Changing a minibinder against a CPCC family cysteine-rich protein

The target is a CPCC family cysteine-rich protein from Pseudomonadota, or possibly one domain of it: MIYPCRCCASPVFFSPPDGDYSVCPVCGWEDDPVQFADPDCRGGANEMSLNDAKRVCKGDGSGPIKRLW

The starting design is a minibinder of 93 residues: SRIEEIIERSEELRRFIVRNRESEEGVKEIVRKLEEWEKTMKDLGVEFSDDLKEKLEDLKEAGRNFKSISEFRKKAKIFRIALILFLLELAAN

The site on the target combines loop residues V12, F13, F14, D20, P25 and W69 with strand residues Y21, V23 and E30. The binder's fourth helix lays I81, I84, L85, L87, L88 and A91 across the nonpolar part, while its K77 and R80 form salt bridges with target E30, as does binder R21 from a loop. In the binder's first helix, I7 meets target F14, R14 pairs with target D20, and V18 rests against target Y21.

All structures and binding outcomes here are computed predictions, with no measurements behind them. Each round alters the best design so far and is compared with it.

The first round makes L88->F in the fourth helix, and the result is a predicted loss. The leucine touches target V12 and F14, whereas the phenylalanine keeps only F14. Binder I7 and L87 also lose that ring, so the bulkier residue may disturb the packing around it. A new hydrogen bond from binder K77 to target N46 does not compensate, and L88 stays.

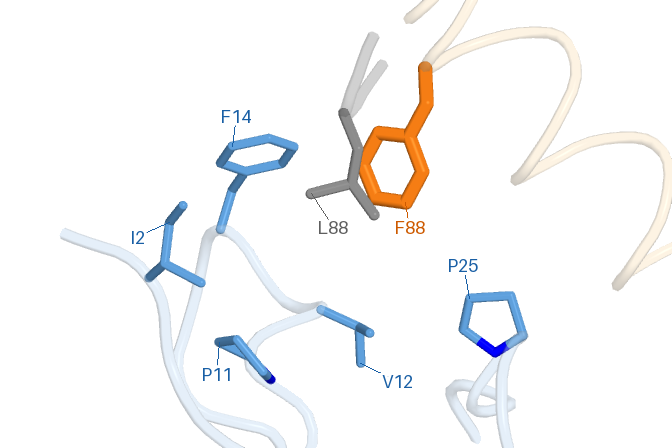
Binder change L88->F near target V12, F14 and P25, with the old side chain in gray, the new one in orange and target residues in blue. These views use one predicted model apiece and draw its polar contacts as dashes; the text follows the consensus of the predictions, so the two can differ.

One turn back along the helix, L85->F is disfavored by the calculation. Either side chain lies against target P25, and binder I84 even gains contact with target V23. The contacts do not explain the loss, and the leucine is kept.

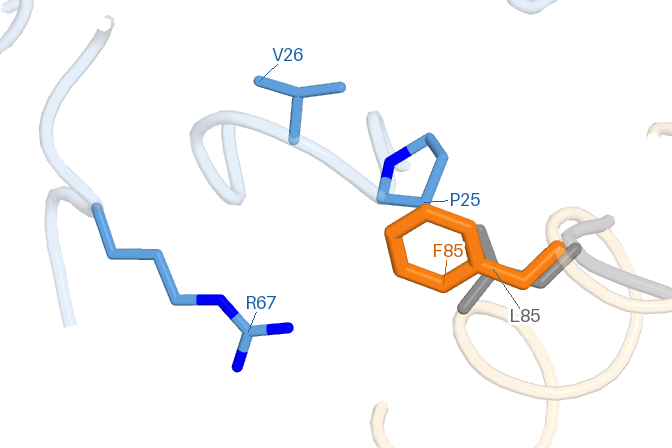
Binder change L85->F with target P25, V26 and R67.

In the first helix, V18->G brings a large predicted gain. Glycine gives up nearly all of the valine's contact with target Y21, but binder R14 now lies against target Y21 and S22, and binder R15 reaches target D20. Removing a side chain may let the helix settle more closely, outweighing glycine's usual cost to helix stability. This becomes the best design so far.

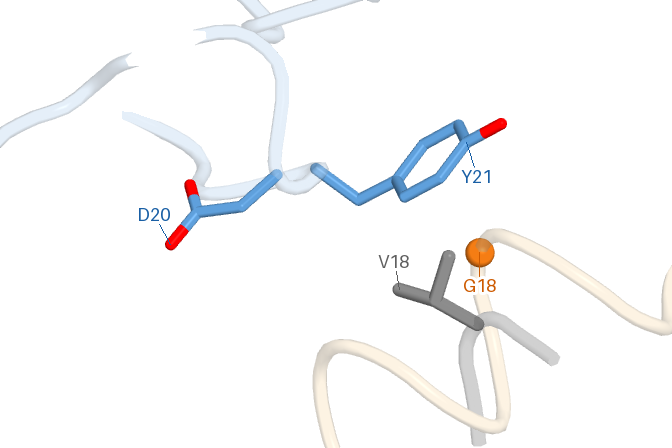
Binder change V18->G beside target D20 and Y21.

Next, R14->V in the same helix leaves predicted binding about the same. Valine still touches target Y21, but loses the arginine's contact with target S22 and its salt bridge and backbone hydrogen bond to target D20. Binder E11 gains a hydrogen bond to the backbone of target S15, and binder I84 meets target F13, which may balance the losses. The change is not adopted in this round.

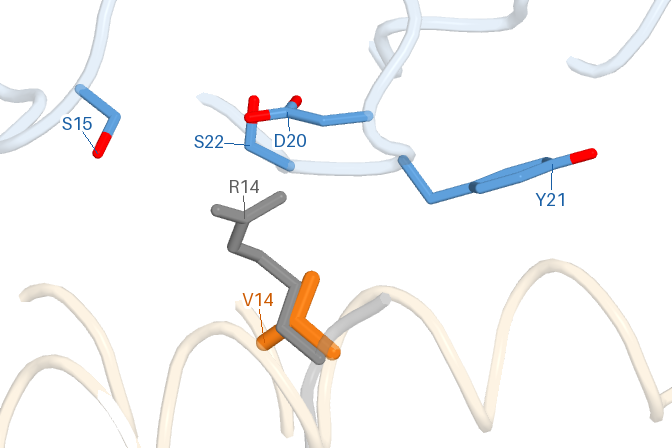
Binder change R14->V among target S15, D20, Y21 and S22.

With R80->I in the fourth helix, predicted binding is weaker. The arginine hydrogen-bonds to the backbone of target Y21, lies along V23 and pairs with E30. Isoleucine preserves only the V23 contact, and binder I84 also trades target F14 for F13. The missing polar interactions are the likely cost, so R80 remains.

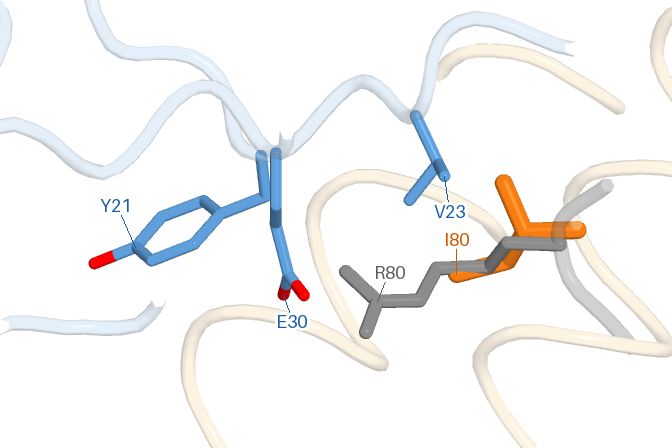
Binder change R80->I with target Y21, V23 and E30.

The next round combines R14->V in the first helix with I81->T in the fourth, and the pair is predicted to bind better. V14 only grazes target D20, Y21 and S22, while binder E11 again bonds to the target S15 backbone. T81 keeps the isoleucine's contacts with target V23 and P25 and adds W69, which binder K77 and I78 now reach too. Binder K77 loses its bond to the target G28 backbone, and I84 leaves target F14. Since R14->V alone was neutral, the smaller threonine probably helps, by itself or together with the valine. Both changes are carried forward.

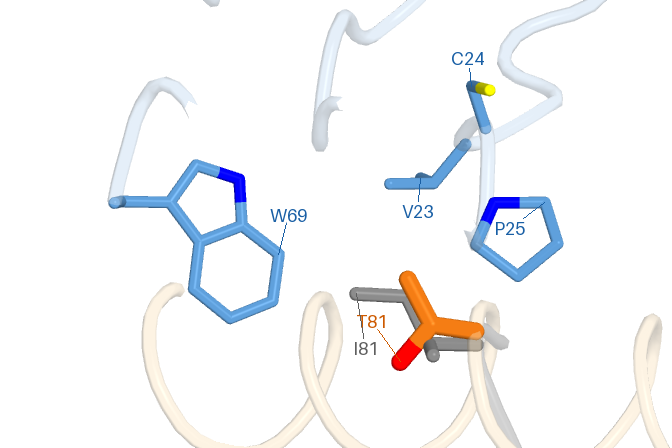
Binder change I81->T near target V23, P25 and W69.

In the fourth helix, L87->K gives a large predicted loss. The leucine sits against target F14, but with lysine the calculation finds no reliable placement for the binder, so there are no new contacts to read. A charge plausibly suits this nonpolar spot poorly. L87 is retained.

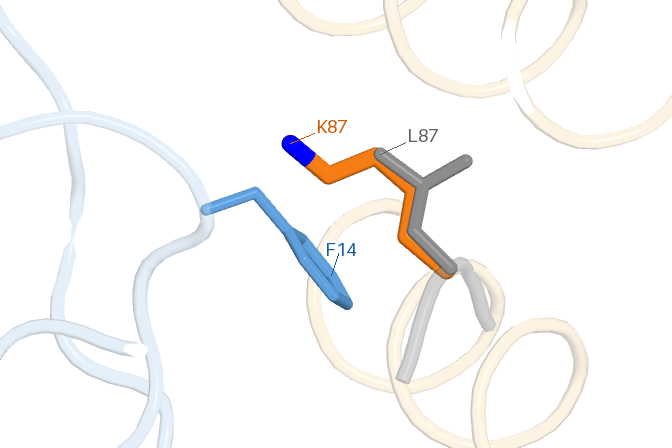
Binder change L87->K beside target F14.

A turn earlier, I84->Q is favored by the calculation. Glutamine keeps the isoleucine's contacts with target F13 and P25, gives up V23, and forms a hydrogen bond to the backbone of target V12. Even a greasy patch has polar backbone groups, and satisfying one may explain the gain. Elsewhere, binder V14 settles against target Y21, and E11 loses its bond to the target S15 backbone. Q84 joins the best design so far.

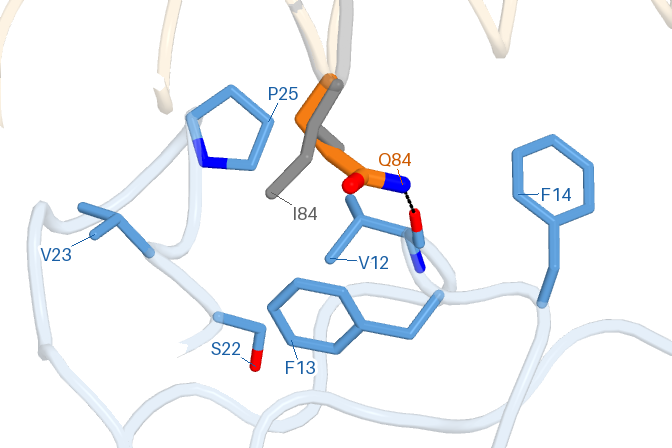
Binder change I84->Q among target V12, F13, V23 and P25.

Near the end of that helix, A91->L makes little predicted difference. Both residues touch target F14, and the larger one finds no new partner, while binder L85 slips off target P25. Extra bulk seems to offer nothing here, and A91 stays.

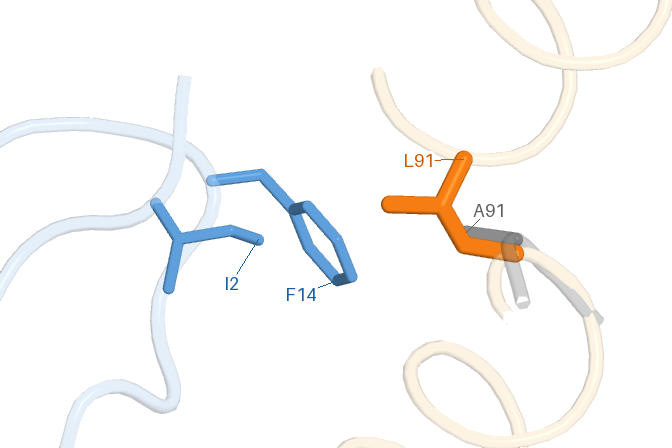
Binder change A91->L with target I2 and F14.

Together, R73->L and R80->Y in the fourth helix are strongly disfavored by the calculation. R73 only brushes target G44 and A45, and leucine there has no lasting contact. Y80 keeps target V23 but loses the Y21 backbone bond and the E30 salt bridge. Binder K77 also leaves target V23, and I78 leaves target W69. The resemblance to R80->I points toward position 80, though this round cannot separate the changes. Neither is kept.

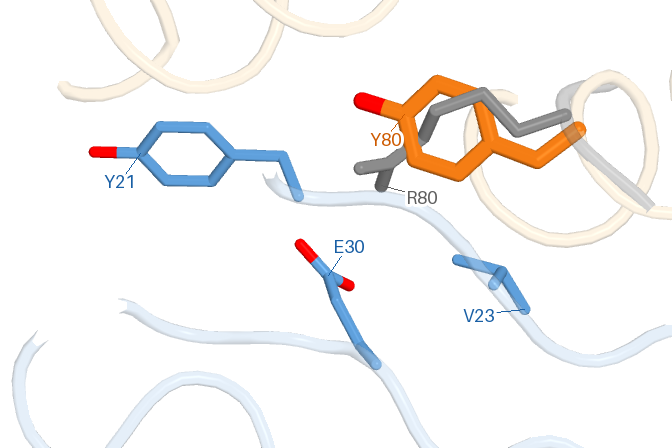
Binder change R80->Y near target Y21, V23 and E30.

Back in the first helix, the predicted effect of R19->I is roughly neutral. Isoleucine leans on target Y21 just as arginine does, which suggests that this contact does not need the charge. The design keeps R19.

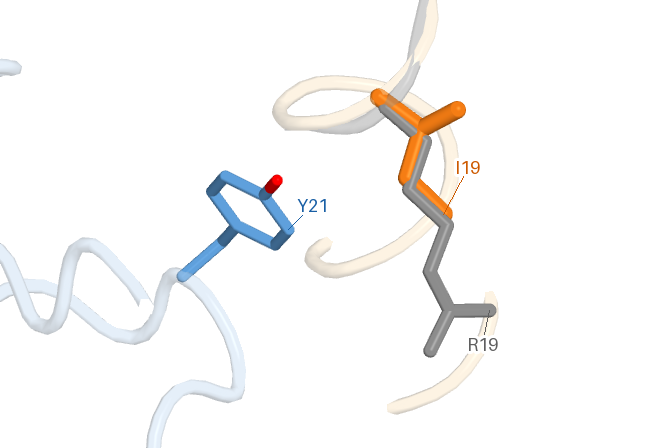
Binder change R19->I beside target Y21.

The design with K77->A, in the fourth helix, is predicted to bind worse. Lysine spans target V23 and W69, whereas alanine reaches only W69. The long carbon chain of a lysine can serve as packing surface, and that appears to be its value here. K77 stays.

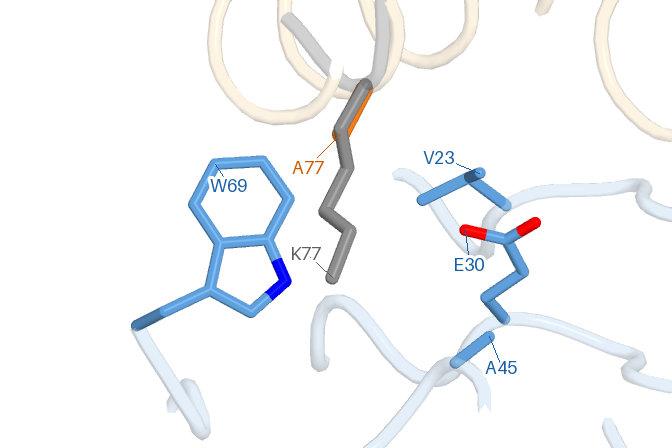
Binder change K77->A with target V23, E30 and W69.

In the loop after the first helix, R21->E leaves predicted binding essentially unchanged. A salt bridge with target E30 gives way to neighboring negative charges, which would ordinarily be unfavorable. The contacts do not account for this tolerance, although a loop may have room to adjust. R21 is retained.

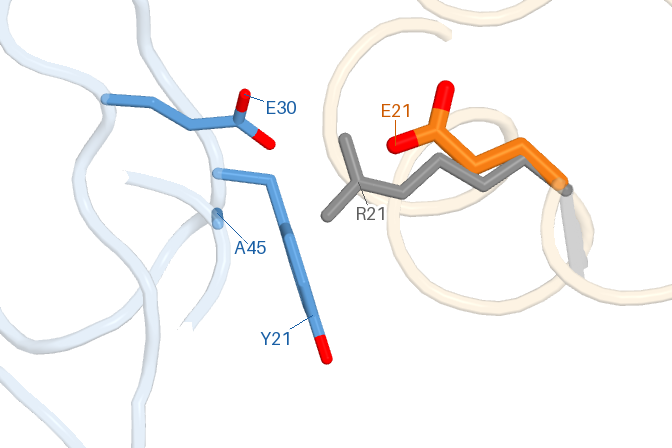
Binder change R21->E near target Y21, E30 and A45.

Pairing I7->M in the first helix with Q84->L in the fourth has a strongly negative predicted effect. Methionine touches target F14 as isoleucine does. Leucine contacts target V12, F13, F14 and P25, but cannot make the glutamine's hydrogen bond to the V12 backbone. This fits the earlier preference for glutamine over isoleucine, though methionine may share the blame. Both changes are dropped.

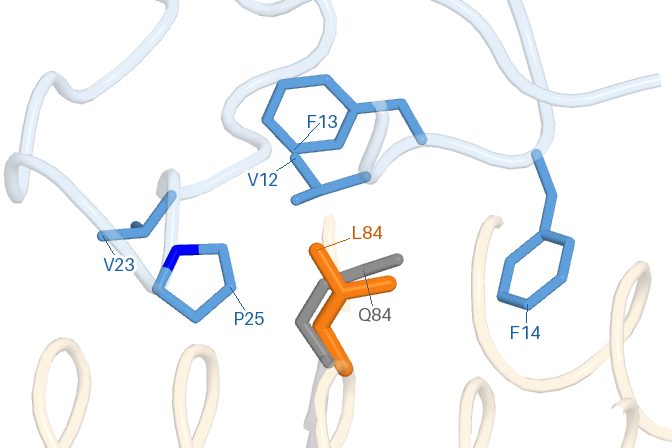
Binder change Q84->L among target V12, F13, F14 and P25.

With I7->L and L88->R, in the same two helices, predicted binding is much weaker. L7 still meets target F14, but R88 merely skims target P11, V12, F14 and V26, where leucine sat firmly against V12 and F14. Binder L87 also loses target F14, and I78 loses target W69. A charge in the nonpolar cluster is a likely cause, but neither change is tested alone. The pair is set aside.

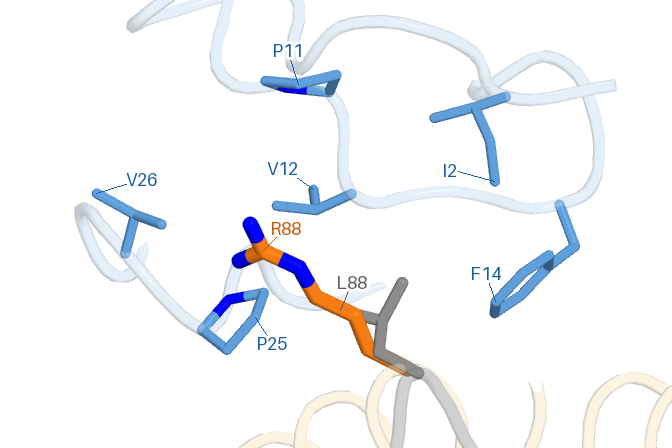
Binder change L88->R with target P11, V12, F14 and V26.

In the fourth helix, L87->F produces a predicted loss. Both side chains contact target F14, so the contacts give no clear reason. Taken with the lysine result, this suggests that shape matters here as well as nonpolar character. L87 remains.

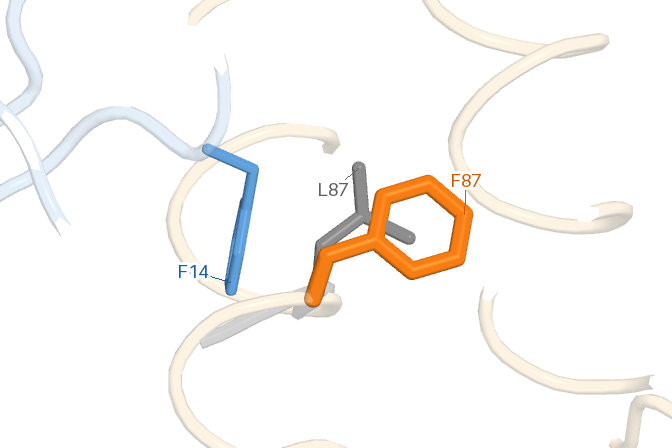
Binder change L87->F beside target F14.

The best design overall carries R14->V, V18->G, I81->T and I84->Q. It is predicted to bind far better than the start, and its interface is modelled with confidence.

Its sequence is: SRIEEIIERSEELVRFIGRNRESEEGVKEIVRKLEEWEKTMKDLGVEFSDDLKEKLEDLKEAGRNFKSISEFRKKAKIFRTALQLFLLELAAN

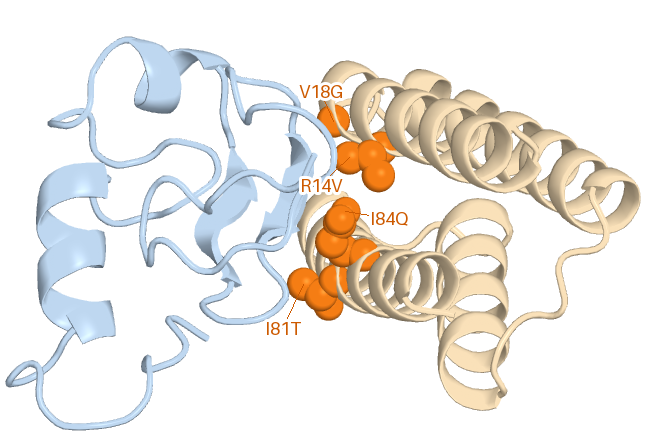
The whole final complex, with the target in pale blue, the binder in pale orange and side chains that differ from the start as orange spheres.

Against this target, the predictions favor an interface carried mainly by the binder's fourth helix. They prefer leucines at 87 and 88 around target F14, and another at 85 against target P25. Beside these, they favor glutamine at 84 to bond with the target V12 backbone, and arginine at 80 to link the target Y21 backbone with E30. Position 77 does better with lysine's reach across target V23 and W69 than with alanine, and threonine appears to suit position 81 by target P25, at least alongside V14. In the first helix, glycine is much preferred to valine at 18, facing target Y21.

The single changes tried at binder positions 14, 19, 21 and 91 matter little, even where they remove a salt bridge. The predictions argue against phenylalanine at 85, 87 or 88, against a positive charge at 87 and probably 88, and against trading the polar bonds at 80 and 84 for nonpolar contact alone.